A protein surface that mixes hydrophobic side chains with charges of both signs poses a chemical problem: a binder must cover the oily parts without stranding a charge or leaving a buried backbone group unpaired. The YCII-related domain-containing protein from Tumebacillus presented such a site to a nanobody.

Target sequence: MSQQSAYLYLLSPSRPDLAETSTPEEQSIIGEHFAYLQQLLAEDKLVLAGRTMDFDPIGLCIFYADSPEQAQEIANNDPAVVKGVMTVTVRPYGIALLKGRD

Starting nanobody: QVKLEESGGGLVQAGGSLRLSCAASGSTFSIYSMGWFRQAPGKEREFVADIEWRDGSTYYADSVKGRFTIYRDNYKNTVYLQMNSLKPEDTAVYYCNARSPFTWYAYWGQGTQVTVSS

Predicted complex (target, then binder):
């Protein structure tokens, strides 16, 4: 019997100038990545997804999973990770405050 | 998909001024910021200025601070770069850039040539 816990999903570009010099292939993979996150949202697993908007960006998602193993599997199946456009780290995450909760 | 169209480039004497414009069309609701980069022959593209869409915060490269001003018209989805006190080293192709949290790659215009004669 498992309860869903939150996990932190940190993404980094595999190369530093991805945004400025991305290839059509990399752009297509980034599109698949966004669709993957949209699917997690539709499954009520995704709490938020976004990225920093400075010039040294990292991506951050907060999502629910049934176990640390499932959390890692979800991150590893991201098309951007599978195809090497981005790297990911997954860590357990405690949600203390969230806008829209009492 | 965001499409960017620059205008306003040209030839100007040192000490002169130019105003560049960049109009965005398409899925403009997703824009977080717009800005300018430039590239001189044989050099890498370098950051010039950026303006955040939500709050109007501006950012400038050190080489242009005090001479260039970036500003926006949110109703027209257009960003402007007012370039004053131009120097020959400002000669470059200027590229409009737009960034969105919906994607990790930036959108780029085709560029507009600015040439500053001494």
């Amino acid at each position: 019997m498992s309860q869903q816990s939150a996990y932190l999903y940190l993404l980094s570009p595999s190369r530093p100038d991805l945004a400025e010099t991305s290839t059509p292939e990399e752009q297509s993979i980034i599109g698949e990545h966004f669709a993957y996150l949209q699917q997690l949202l539709a499954e009520d697993k995704l709490v938020l997804a976004g990225r920093t908007m400075d010039f040294d960006p990292i991506g951050l998602c907060i999502f629910y999973a049934d176990s640390p193993e499932q959390a890692q599997e979800i991150a590893n199946n991201d098309p951007a990770v599978v195809k090497g456009v981005m790297t990911v780290t997954v860590r357990p995450y405690g949600i203390a405050l969230l806008k829209g909760r009492d | 998909q965001v499409k960017l169209e620059e205008s306003g480039g040209g030839l100007v004497q040192a000490g002169g001024s130019l105003r560049l414009s960049c109009a965005a069309s398409g899925s403009t609701f997703s824009i977080y910021s717009m800005g300018w980069f430039r590239q001189a022959p044989g050099k890498e593209r370098e950051f010039v200025a950026d303006i955040e869409w939500r709050d109007g915060s501006t950012y400038y490269a050190d080489s242009v601070k005090g001479r260039f001003t970036i500003y926006r018209d949110n109703y027209k989805n257009t960003v402007y770069l007012q370039m004053n006190s131009l120097k020959p080293e400002d000669t470059a192709v200027y590229y409009c850039n737009a960034r969105s949290p919906f994607t990790w790659y930036a959108y780029w215009g085709q560029g507009t040539q600015v040439t500053v004669s001494s």

All structures were computed, and the outcome labels reflect predictions about the interface rather than measured affinities. Numbering runs sequentially along each chain, not by an antibody scheme. Each variant was made from and compared with the template, the best design so far. Most starting contacts came from the nanobody's CDR3 loop, which includes positions 99 to 106.

The variant R99M+F102Y+W104V altered three CDR3 contacts. Arg99 had hydrogen-bonded to the target's Met53 backbone, Phe102 had rested on target Phe34, and Trp104 had filled a pocket lined by target residues including Pro13, Ile30, Pro57 and Met86. The combination was predicted to be strongly deleterious. No reliable complex emerged, perhaps because valine left much of the pocket empty.

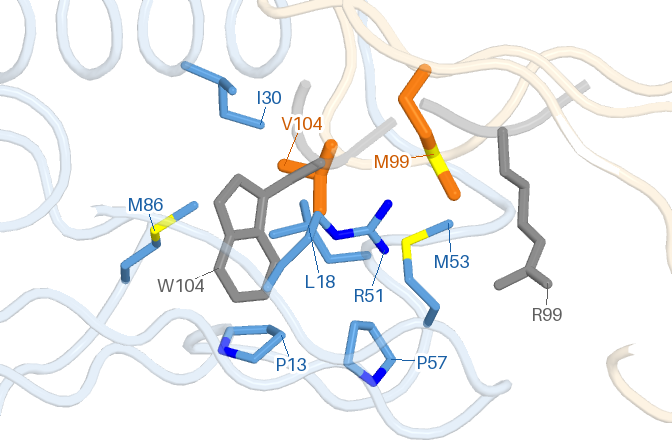
W104V and R99M are shown with old side chains in gray, new ones in orange and target residues, including Ile30, Met53 and Pro57, in blue. These views use one predicted model apiece and draw its polar contacts as dashes; only those that persist from model to model count as bonds in the text.

In T103S+Y105F, the original threonine had hydrogen-bonded through its backbone to target Arg51, while the tyrosine lay against target Gln27 and Ile30. These conservative edits were predicted to be deleterious. The binder's placement became uncertain, leaving open whether the lost methyl or hydroxyl mattered.

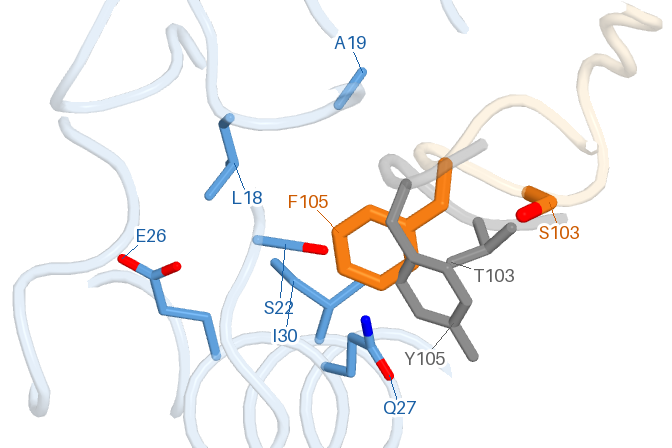
Y105F and T103S appear with target Ser22, Gln27 and Ile30.

Y32M+R99F+F102V replaced two neighbors of target Met53, Tyr32 in CDR1 and Arg99, along with the ring on target Phe34. The predicted effect was strongly deleterious. No dependable arrangement was found, although phenylalanine could not have supplied arginine's side-chain hydrogen bond.

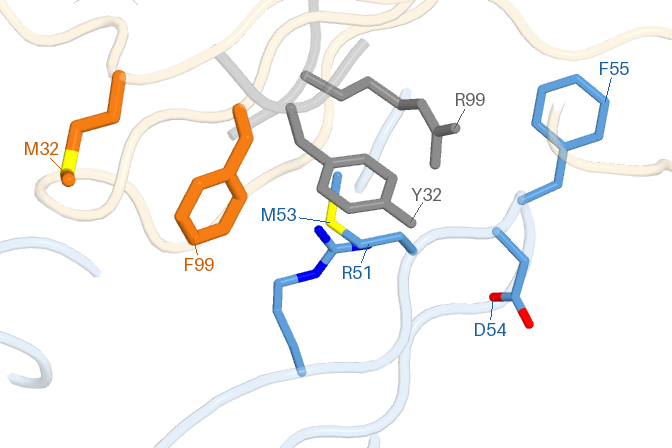
R99F and Y32M are drawn near target Met53, Asp54 and Phe55.

P101E+A106F changed a proline touching target Met53 and an alanine whose backbone paired with that of target Ala19. This variant was predicted to be neutral and was not kept. Phe106 preserved the pairing and packed against target Ala19, Glu20 and Phe55, while the Glu101 backbone bonded to target Arg51. Position 106 evidently had room for a ring.

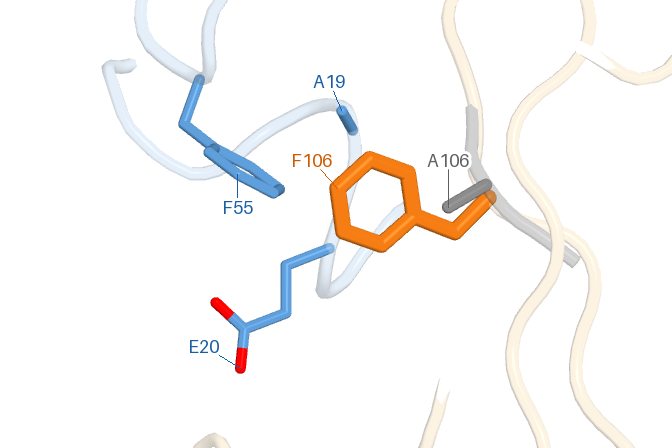
A106F is shown beside target Ala19, Glu20 and Phe55.

Y32G+Y105S removed one ring from target Met53 and another from target Gln27 and Ile30. The pair was predicted to be deleterious, and the complex could not be modelled reliably. Lost packing was a plausible cause.

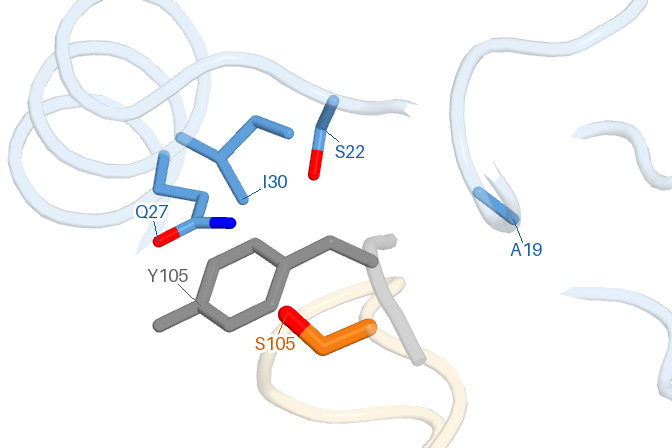
Y105S appears with target Gln27 and Ile30.

W104I+A106I put isoleucine in place of both the pocket tryptophan and the alanine paired with target Ala19. The prediction was neutral, so the template stood. Ile104 retained much of the pocket contact, while binder Ile106, Phe37 and Asn97 reached target Phe55. A smaller hydrophobe could apparently serve in the pocket, at least with extra packing nearby.

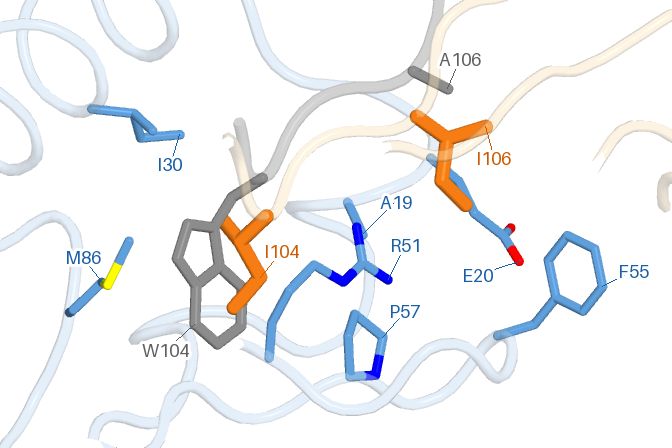
W104I and A106I are drawn with target Ala19, Ile30, Phe55 and Pro57.

F102Y+W104S added a hydroxyl to the ring on target Phe34 and exchanged the pocket tryptophan for serine. It was predicted to be strongly deleterious. No credible binding geometry remained, probably because a small polar group suited the oily cavity poorly.

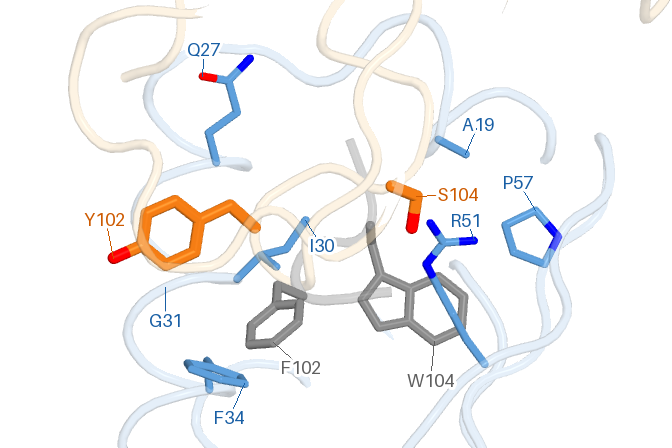
W104S and F102Y appear with target Ile30, Phe34 and Pro57.

R99K+Y105M replaced the arginine lying across target Met53 and Phe55 and the tyrosine on target Gln27 and Ile30. A deleterious effect was predicted. Lys99 only grazed the target, without the hydrogen bond, and Met105 kept just the Gln27 contact. Positive charge alone seemed unable to reproduce arginine's interactions.

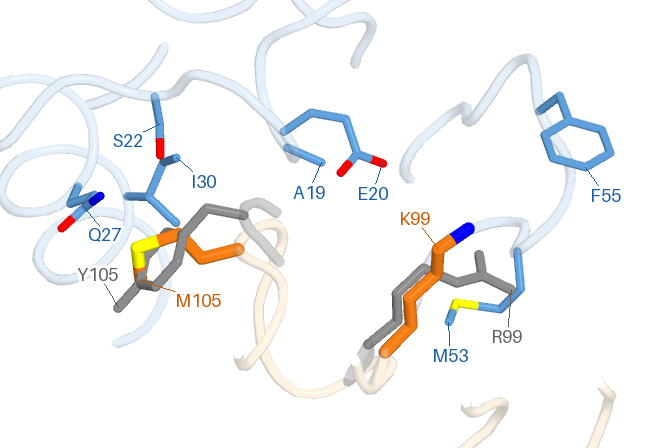
Y105M and R99K are shown with target Gln27, Ile30, Met53 and Phe55.

Y32L+P101D+F102W changed two residues touching target Met53 and enlarged the ring on target Phe34. Together they were predicted to be strongly deleterious. The model was too uncertain for contacts to explain why.

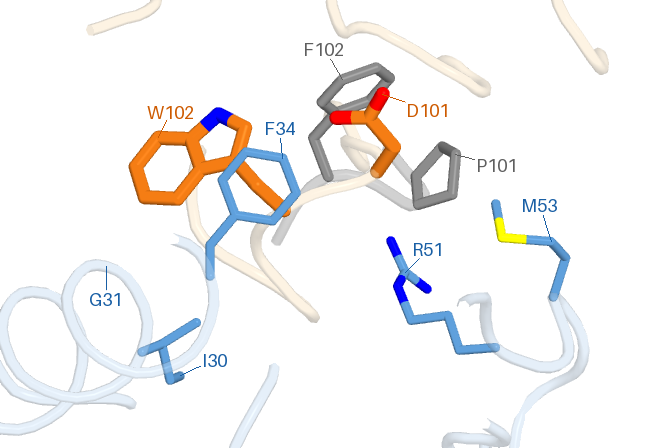
F102W and P101D are drawn near target Phe34, Arg51 and Met53.

P101I+T103D+W104F altered the residues meeting target Met53, target Arg51 and the pocket, respectively. The prediction was strongly deleterious, with no trustworthy placement. Any attraction between the new aspartate and target Arg51 was apparently insufficient.

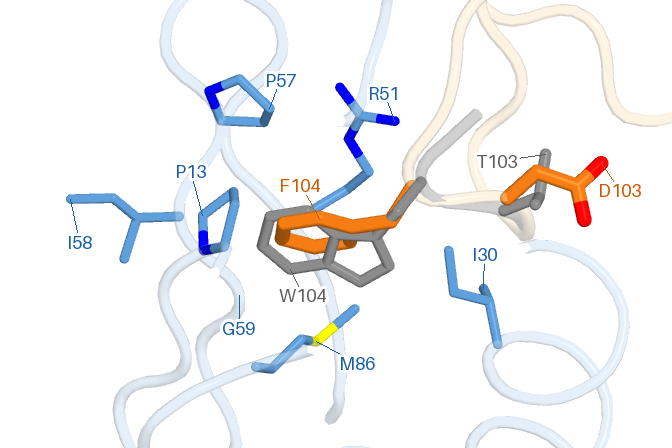
W104F and T103D appear with target Ile30, Arg51 and Pro57.

Y32V+W104Q shortened the side chain on target Met53 and swapped the pocket tryptophan for glutamine. This variant was predicted to be strongly deleterious and gave no well-defined complex. Burying an amide among hydrocarbons may have been costly.

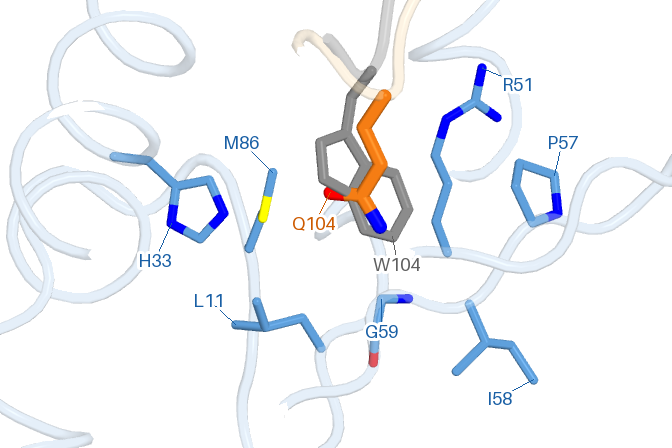
W104Q is shown among target Leu11, Pro57 and Met86.

S100Y+A106W enlarged two residues whose backbones bonded to target Arg51 and Ala19, respectively. The pair was predicted to be beneficial and became the template. Both bonds persisted, and Trp106 spread over target Ala19 and Glu20, while binder Pro101 traded its contact with target Met53 for a backbone bond to Arg51. The indole's broad face may have helped, though neither edit was tested alone.

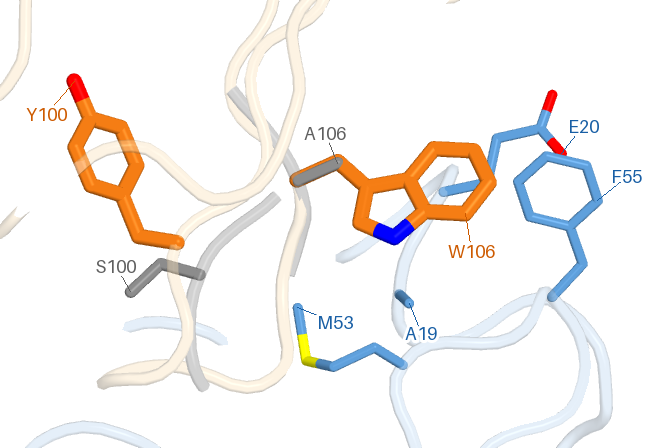
A106W and S100Y are drawn with target Ala19, Glu20, Met53 and Phe55.

Y100L+W104F replaced the new tyrosine, bonded through its backbone to target Arg51, and the pocket tryptophan. Predicted to be beneficial, both edits were carried forward. Phe104 reached target Leu18 and Ala19 and made a backbone bond to Arg51, as binder Pro101 lost its own. Binder Phe47 and Asp50 met target Phe55, and Arg99 added a bond to the target's Asp54 backbone. The smaller ring may have let the loop seat better, suggesting that the earlier W104F variant suffered from its other edits or its different template.

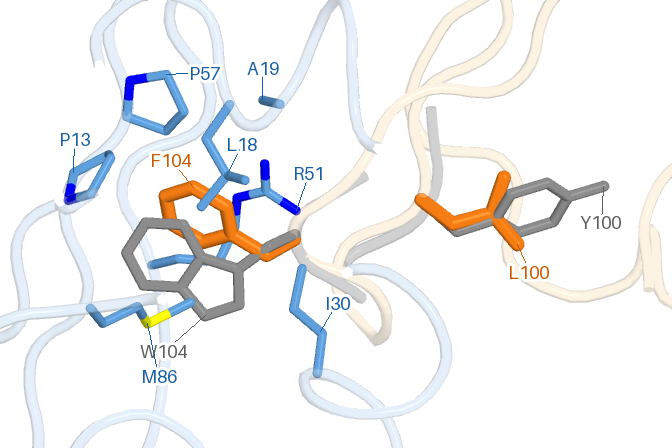
W104F and Y100L appear with target Leu18, Ala19, Arg51 and Pro57.

D50Q+Y105E+W106Y changed the CDR2 aspartate on target Phe55, the tyrosine on target Gln27 and Ile30, and the tryptophan now spanning target Ala19, Glu20 and Phe55. The set was predicted to be strongly deleterious. No reliable complex resulted, and a carboxylate beside the hydrophobic target Ile30 was one possible cause.

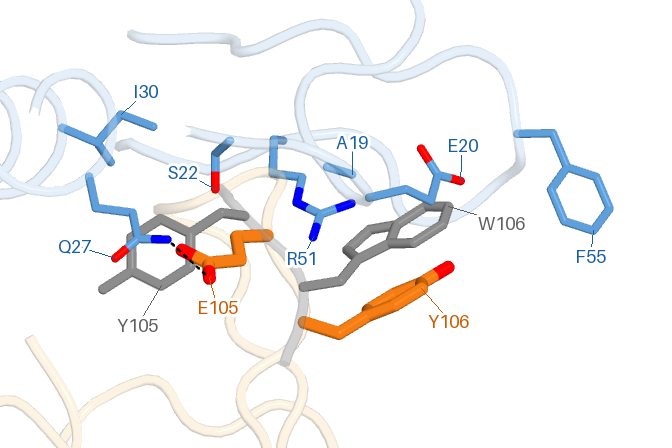
Y105E and W106Y are shown near target Glu20, Gln27, Ile30 and Phe55.

R99Y+L100F+P101V replaced the arginine bonded to the target backbone at Met53 and Asp54, the leucine bonded to target Arg51, and a proline making little contact. Its predicted effect was strongly deleterious. The binder had no settled position, possibly because tyrosine could not match the guanidinium group's multiple hydrogen-bond donors.

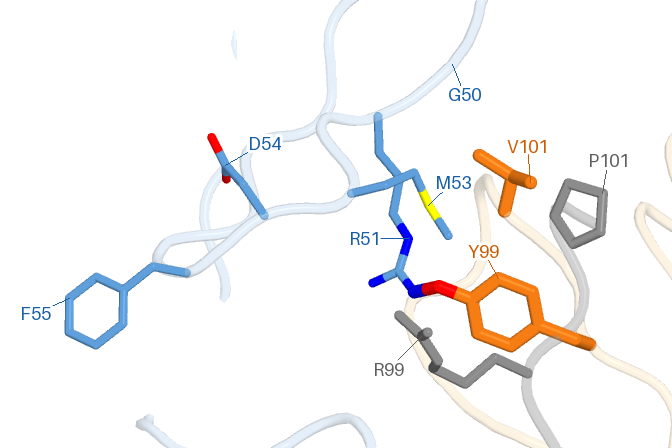
R99Y and P101V are drawn with target Arg51, Met53 and Asp54.

F29D+P101I+F102L lay at the periphery: Phe29 in CDR1 had no consistent target contact, Pro101 brushed target Arg51 and Met53, and Phe102 now only skimmed target Phe34. The variant was predicted to be beneficial and became the template. The new residues were equally peripheral, and Leu100 lost its bond to target Arg51, so the contacts did not explain the gain.

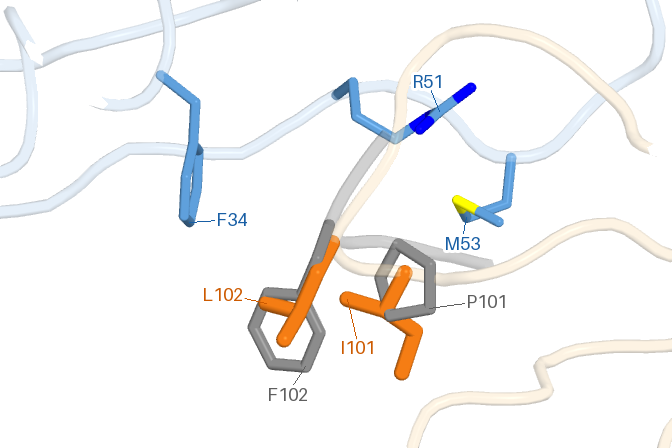
P101I and F102L appear with target Phe34, Arg51 and Met53.

F104W+W106E returned tryptophan to the pocket held by phenylalanine and replaced the indole covering target Ala19, Glu20 and Phe55. It was predicted to be strongly deleterious and was set aside. Glu106 kept the backbone pairing but lost target Phe55 and sat close to target Glu20, while Trp104 missed target Leu18 and Ala19. Because earlier templates had accommodated Trp104, repulsion between the glutamates was the likelier cause.

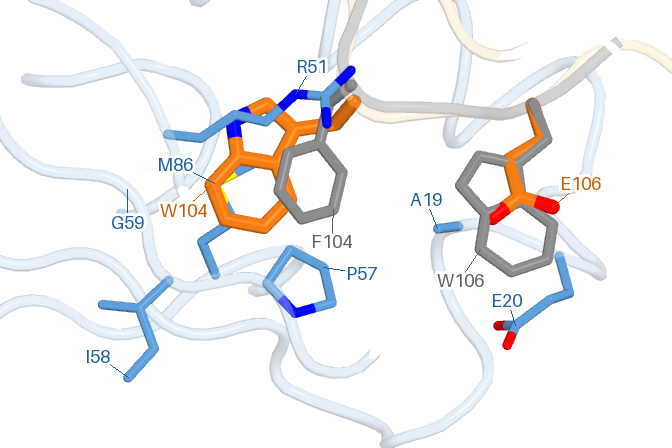
F104W and W106E are shown with target Ala19, Glu20, Pro57 and Met86.

The best design overall carried F29D+S100L+P101I+F102L+W104F+A106W and was predicted to be far better than the start. In its confidently modelled interface, the binder's framework also engaged target Glu20, through a salt bridge from Arg45 and a hydrogen bond from Trp108 to its backbone.

Final nanobody: QVKLEESGGGLVQAGGSLRLSCAASGSTDSIYSMGWFRQAPGKEREFVADIEWRDGSTYYADSVKGRFTIYRDNYKNTVYLQMNSLKPEDTAVYYCNARLILTFYWYWGQGTQVTVSS

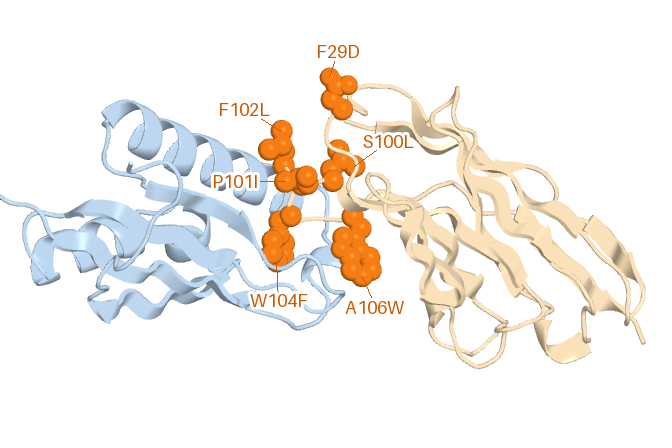
The final complex is shown with the target in pale blue, the binder in pale orange and side chains that differ from the start as orange spheres.

Against this target, the predictions favored a hydrophobic side chain of adequate size at binder position 104, with phenylalanine in the best design, and a broad, uncharged ring such as tryptophan at 106. They favored keeping Arg99 to bond with the target backbone, Tyr105 against target Gln27 and Ile30, and Tyr32 on target Met53, supported by backbone bonds from 103 and 104 to target Arg51 and from 106 to target Ala19. Positions 100 to 102 accepted aliphatic residues. Although edits were only ever tested in combination, the predictions argued against small or polar residues at 104, replacement of Arg99 or Tyr105, and negative charge beside target Glu20.